Side-chain preferences of a minibinder against a DUF4911 domain

The surface covered by the binder centres on a helix that displays aromatic side chains between acidic ones, with strands and polar loops alongside. It belongs to a DUF4911 domain-containing protein from unclassified Bdellovibrionales. All structures here are predicted, and changes in binding are computed from them rather than measured.

Target sequence: MVSAIKKIIRVRKEDSAYVYFILESYEGITSYSTLDHRSGALYRDLELSIPPDFLSETEALLERLGDLVHELPAGAGDSAASGSG

Starting minibinder, 82 residues: SERDIAIILRYGEEGIRLFKRFLSKKHSREEVKEVIQELREFFTEFASDIPDDFSEEVMRVLREVLRELASLFREFLRRNLQ

Modelled complex:
Amino acid sequence: MVSAIKKIIRVRKEDSAYVYFILESYEGITSYSTLDHRSGALYRDLELSIPPDFLSETEALLERLGDLVHELPAGAGDSAASGSG
Amino acid sequence: SERDIAIILRYGEEGIRLFKRFLSKKHSREEVKEVIQELREFFTEFASDIPDDFSEEVMRVLREVLRELASLFREFLRRNLQ
């Protein structure tokens, strides 16, 4: 049994379509799901599901995206503020 | 919603037209940089019109459009960065 590795990335709303496009361009080395966000949020959070065999390629992709993506700690990315509300 | 899907499909059509223009000729390294900037601007505008509604249907259509554009982009890269 092979478990996918989960990563959460945050992108600016203005960059979201480009990042989705880039992720689609990399022939399913990783899959992504959009996470909930607050109405009017200027960010979008994505959960990546990465097969272990493609972890290095996915990390290289994220590195090439550079400042467009910000990896968040595991479990972050809920629609609430980053702290307890 | 039908309106959200129509917006996404319209951007899909615009994207296809954009890529057809890019694929109409070979590009120098400097011209490839200009193409990338044009793509960034296109997707920035696209992102501003994507609704906050992430219904399964809206996301399915969005992914379909993006996959088609991604296929054209891979062809562009194959022709111009090989």

The binder meets this surface with its second and third helices. Its Phe43, Leu66, Leu69, Ala70 and Phe73 gather around target Phe21, while Asp52, in the connecting loop, pairs with target Arg44. Each round applies several swaps to the template, the best design so far. Residues belong to the binder unless assigned to the target.

Round 1 combines Asp52→Ser, Arg67→Lys and Phe73→Thr, and computed binding goes down sharply. In the template these positions provide salt bridges to target Arg44 and Glu24 and packing against target Phe21. Lysine keeps its predecessor's charge, whereas serine cannot sustain a salt bridge. The variant has no reliable placement, so any such explanation is tentative.

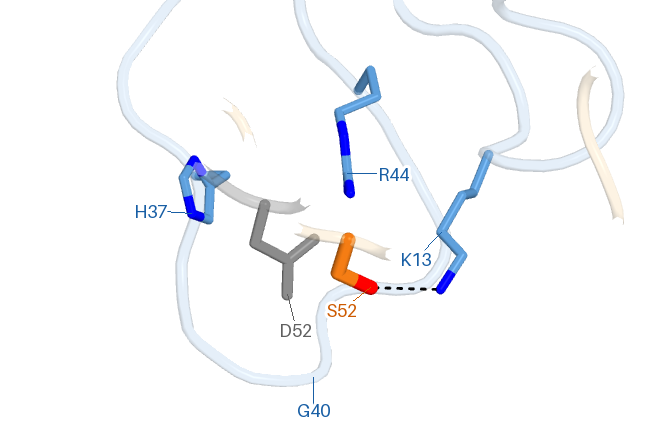
Asp52→Ser, with the old side chain in gray, the new one in orange, and target Lys13, His37, Gly40 and Arg44 in blue. Only one of the repeated predictions is pictured each time, with dashes for its possible hydrogen bonds; the description keeps to bonds found in a majority of the models.

With Phe46→Leu, Asp52→Lys, Leu66→Phe and Ala70→Asn, round 2 ranks lower. Lys52 loses the bridge to target Arg44, plausibly through charge repulsion. Leu46 and Phe66 keep the earlier partners, and Asn70 hydrogen-bonds to the backbone of target Phe21. Other hydrogen bonds appear too, but apparently fail to offset packing lost at Ala47, Met59 and Leu62.

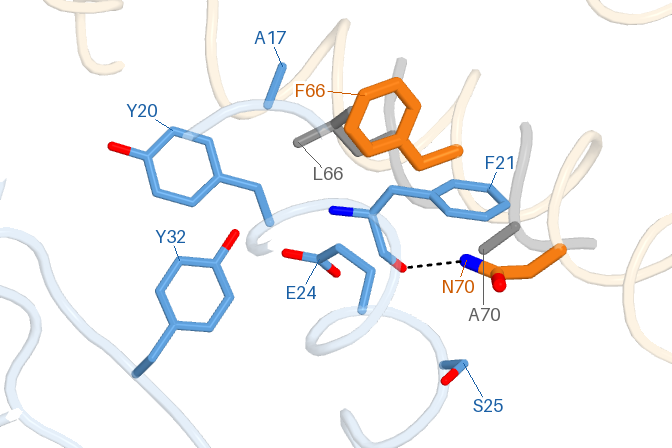
Leu66→Phe and Ala70→Asn beside target Tyr20, Phe21, Glu24 and Ser25.

Round 3 introduces Arg40→Lys, Phe43→Met, Met59→Val and Leu66→Phe, and the modelled interaction gets much weaker. Phe43 and Leu66 previously covered target Tyr18, Tyr20 and Phe21 between them. Reshaping both may spoil that fit, although the new arrangement is uncertain.

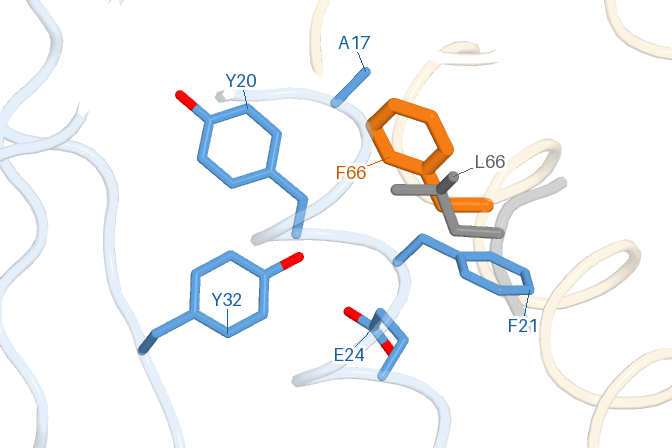
Leu66→Phe among target Tyr20, Phe21 and Glu24.

Round 4 introduces Thr44→Ser, Phe46→Leu, Arg63→Lys and Ala70→Val, and computed binding goes up. Where Arg63 only grazed target Glu24 and Tyr32, Lys63 rests against both and hydrogen-bonds to the tyrosine's backbone. Val70 retains target Phe21, Glu24 and Ser25 as neighbours, perhaps filling the space more fully. Contacts at positions 44 and 46 are unchanged, while Asp52 gains a hydrogen bond to the backbone of target Gly40 and Arg67 a bridge to target Glu27. The credit cannot be divided, and all four swaps enter the template.

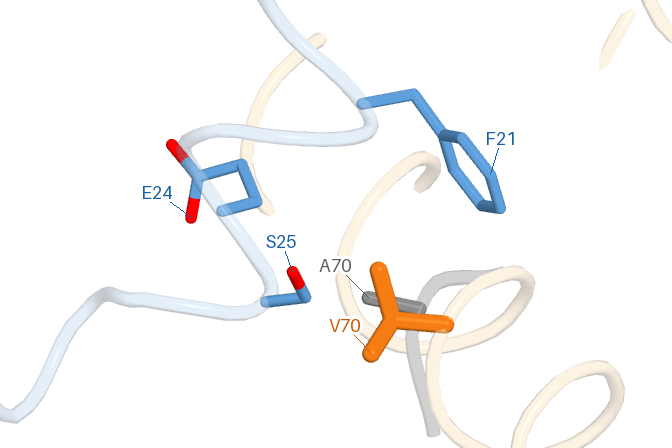
Ala70→Val beside target Phe21, Glu24 and Ser25.

In round 5, Arg40→Ile, Phe43→Met, Asp52→Ser and Phe73→Leu are expected to hurt badly. The template's Asp52 bridges to target Lys13 and Arg44, which neutral serine cannot do, and the other swaps alter the cover over target Tyr18 and Phe21. No dependable structure emerges to separate these possible causes.

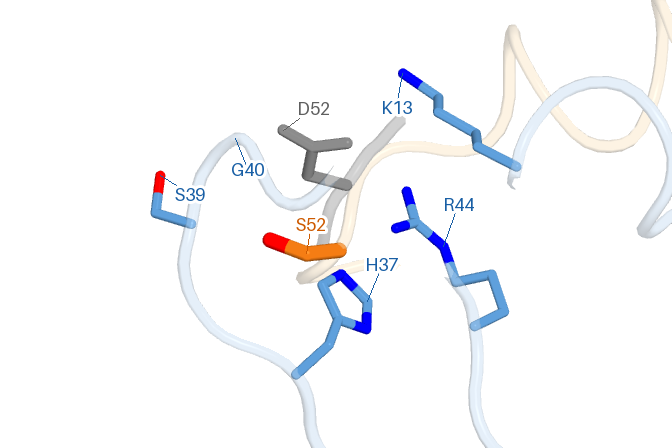
Asp52→Ser, overlaid on the template's pose, with target Lys13, His37, Gly40 and Arg44.

Round 6, comprising Arg40→Met, Asp52→Gly, Glu56→Leu and Leu66→Phe, ranks far lower. Glu56 had no stable partner, so suspicion falls on the lost Asp52 carboxylate and on altered packing against the target's aromatic helix. The new contacts cannot be established.

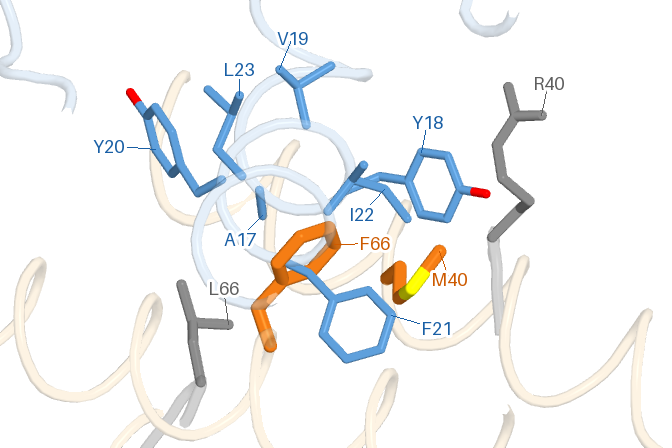
Leu66→Phe and Arg40→Met, overlaid on the template's pose, with target Tyr18, Tyr20 and Phe21.

Phe43→His, Arg67→His and Val70→Met follow in round 7, where computed binding drops steeply. The model cannot settle on a complex. Histidine is probably too polar to replace Phe43 against target Ala17, Tyr18 and Phe21, and too seldom charged to preserve Arg67's bridges to target Glu24 and Glu27.

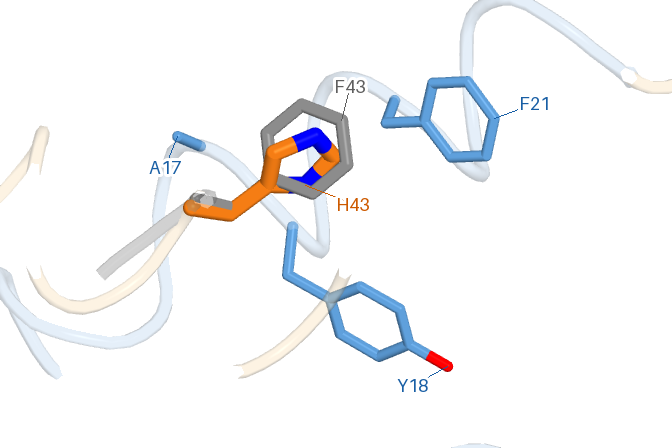
Phe43→His with target Ala17, Tyr18 and Phe21.

Round 8 applies Leu39→Pro, Phe43→Val and Phe73→Ile, leaving the modelled interaction far weaker. All three original residues touched target Phe21. The variant's geometry is unresolved, but proline may distort the binder's second helix, and valine has much less reach than phenylalanine.

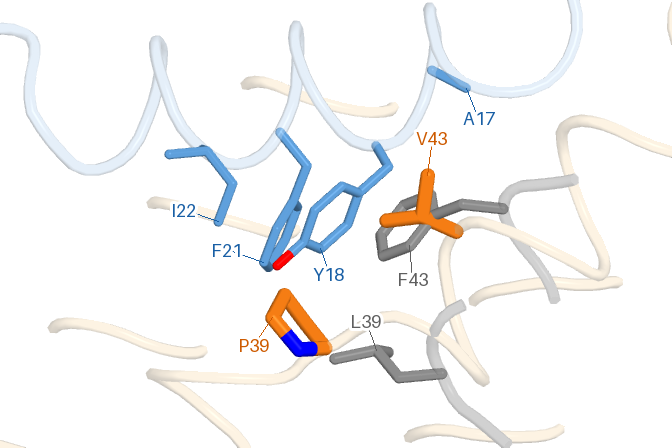
Phe43→Val and Leu39→Pro near target Ala17, Tyr18, Phe21 and Ile22.

The swaps of round 9, Ala47→Phe, Met59→Glu and Phe73→Leu, are expected to hurt greatly. A ring at position 47 may crowd target Glu14, while glutamate brings charge where methionine lay against target Tyr20, Tyr32 and Thr34. Both ideas rest on the template, since the variant cannot be placed with confidence.

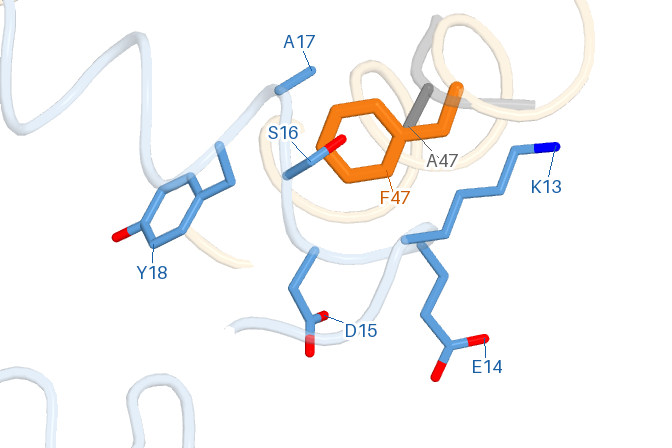
Ala47→Phe, overlaid on the template's pose, with target Glu14, Ala17 and Tyr18.

Round 10 brings Phe19→Leu, Arg40→Phe, Phe43→Met and Val70→Ala, and ranks much lower. Leu19 loses a marginal contact with target Phe21, yet Phe40 still meets target Tyr18, and Met43 and Ala70 keep their positions' partners. Farther away, Met59's packing and Lys63's hydrogen bond with target Tyr32 disappear. Retaining the same neighbours, it seems, need not preserve the overall fit.

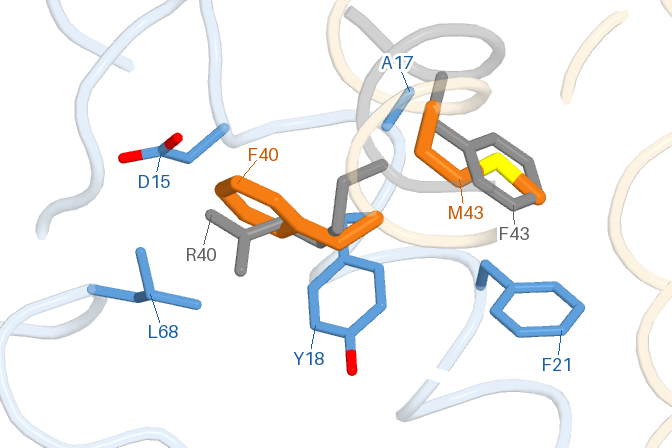
Phe43→Met and Arg40→Phe with target Ala17, Tyr18, Phe21 and Leu68.

With Phe19→Trp, Phe43→Lys and Lys63→Ser in round 11, computed binding goes far down. No trustworthy complex results. Lysine would put a charge on the hydrophobic patch that Phe43 covered, and serine is probably too short to reach target Tyr32.

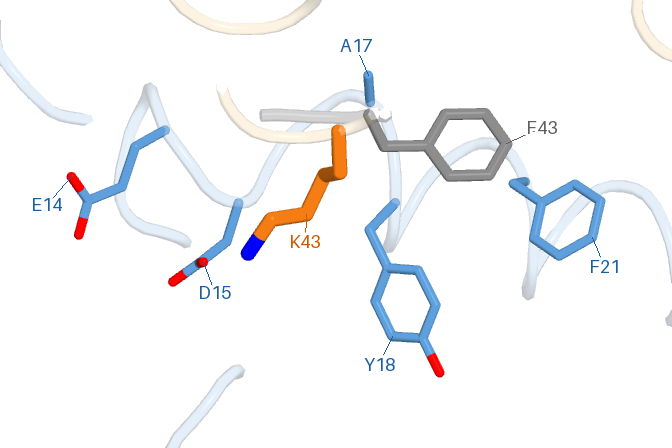
Phe43→Lys, overlaid on the template's pose, with target Ala17, Tyr18 and Phe21.

With Ile50→Leu, Glu56→Ala and Phe73→Ser in round 12, the modelled interaction gets stronger. Ser73 still touches target Phe21, suggesting that a ring is dispensable here. Position 50 shifts its glancing contact from target Lys13 to target Ala17 and Tyr20, and position 56 remains without a stable partner. Phe54 now leans on target Tyr20, while Asp52 gains a hydrogen bond to target His37 and loses its bridge to target Lys13. A better seated loop may explain the gain, though no swap is isolated. All three join the template.

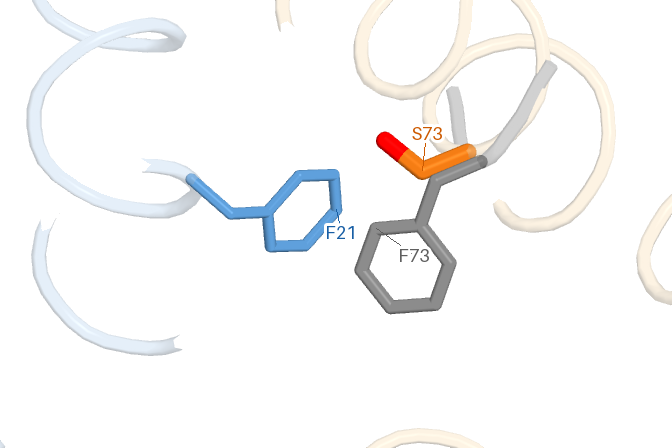
Phe73→Ser beside target Phe21.

Round 13 combines Phe43→Gln, Leu46→Met, Leu66→Gln and Arg74→His, and ranks far lower. Polar amides replace two hydrophobic neighbours of target Phe21, and Arg74's hydrogen bond to the backbone of target Ser25 is put at risk. These are plausible costs, although the bound arrangement is unclear.

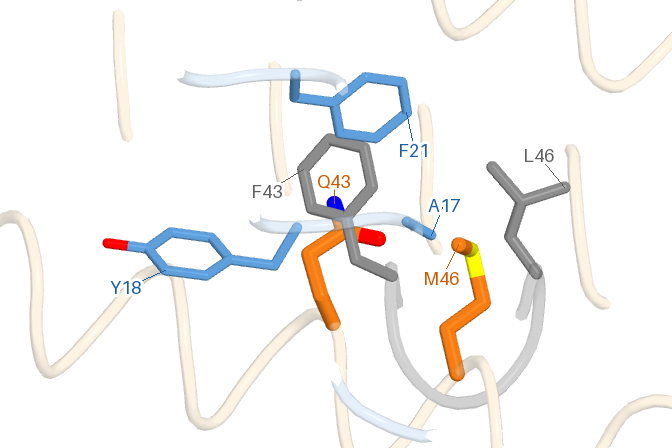
Phe43→Gln and Leu46→Met with target Ala17, Tyr18 and Phe21.

Arg40→Trp, Leu66→Ile and Ser73→His, in round 14, are expected to hurt severely. Tryptophan cannot reproduce the salt bridge that Arg40 now makes with target Asp15, and isoleucine's branching may fit less well against target Tyr20 and Phe21. The prediction is too uncertain to show either effect.

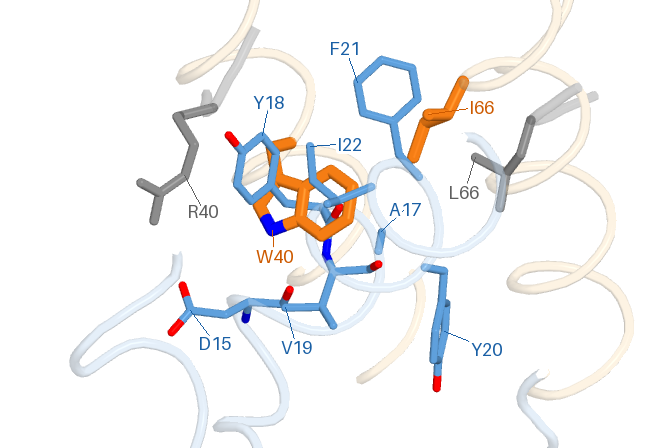
Arg40→Trp and Leu66→Ile, overlaid on the template's pose, with target Asp15, Tyr18, Tyr20 and Phe21.

Round 15 applies Phe43→Gly, Glu45→Lys and Val70→Ala, and computed binding falls sharply. Gly43 merely brushes target Glu14 and Ala17, giving up target Tyr18 and Phe21. Ala70 keeps valine's neighbours, position 45 stays disengaged, and Asp52 trades a hydrogen bond to target His37 for a bridge to target Lys13. The missing ring seems the likeliest cause.

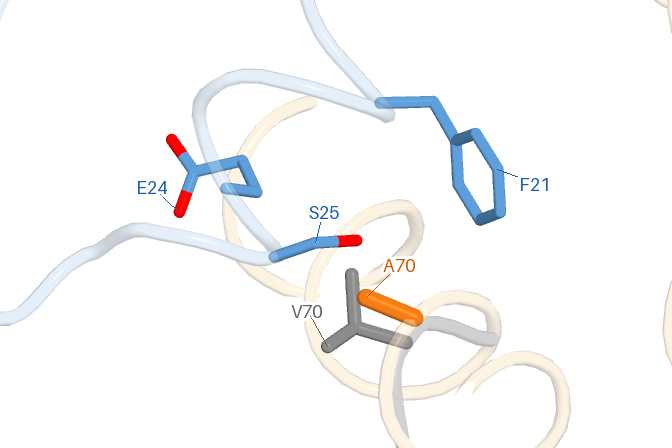
Val70→Ala beside target Phe21, Glu24 and Ser25.

In round 16, Phe43→Tyr, Arg67→Asn and Leu69→Arg make the modelled interaction much weaker. Asparagine lacks the charge that paired with target Glu24, and the other swaps bring a hydroxyl and a charge to positions bordering target Phe21. Burying these groups could be costly, but no reliable pose confirms it.

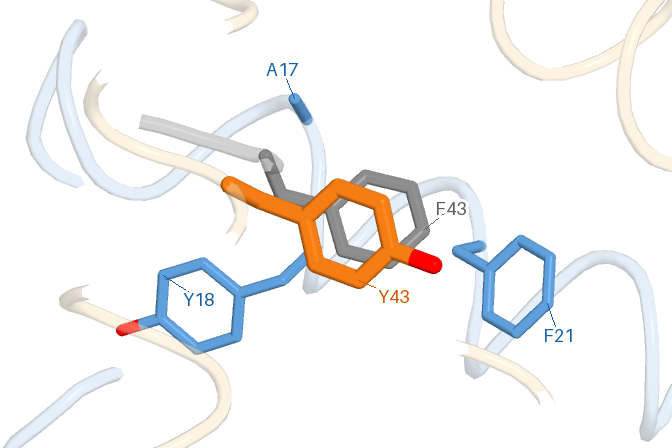
Phe43→Tyr with target Ala17, Tyr18 and Phe21.

The best design is the template from round 12, which ranks far higher than the start and has a confidently predicted interface. It carries Thr44→Ser, Phe46→Leu, Ile50→Leu, Glu56→Ala, Arg63→Lys, Ala70→Val and Phe73→Ser.

Final sequence: SERDIAIILRYGEEGIRLFKRFLSKKHSREEVKEVIQELREFFSELASDLPDDFSAEVMRVLKEVLRELVSLSREFLRRNLQ

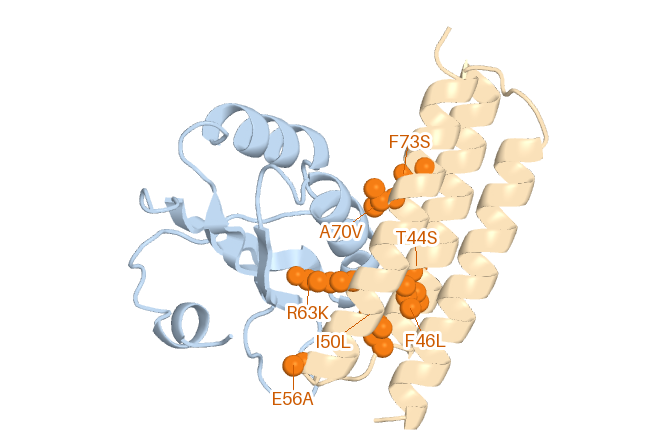
The final complex, with the target in pale blue, the binder in pale orange, and side chains that differ from the start as orange spheres.

The predictions favor a closely fitted hydrophobic cover for the target's aromatic helix: Phe43 over target Ala17, Tyr18 and Phe21, aliphatic Leu66, Leu69 and Val70 around that same Phe21, and Phe54 and Leu62 against target Tyr20. Position 46 can take leucine, and position 73 can be as small as serine. Around this core, they favor acidic Asp52 facing target His37, Gly40 and Arg44, long Met59 and Lys63 side chains reaching target Tyr32, and basic Arg40 and Arg67 paired with target Asp15 and Glu24.

They disfavor charged or polar replacements at positions 43, 66 and 69, and loss of the surrounding salt bridges to target Arg44 and Glu24. Every variant replacing Phe43, Asp52 or Leu66 ranks lower, even with similar side chains at 43 or 66. Because those swaps always come with others, their individual costs are inferred, but these are the residues the predictions most favor keeping.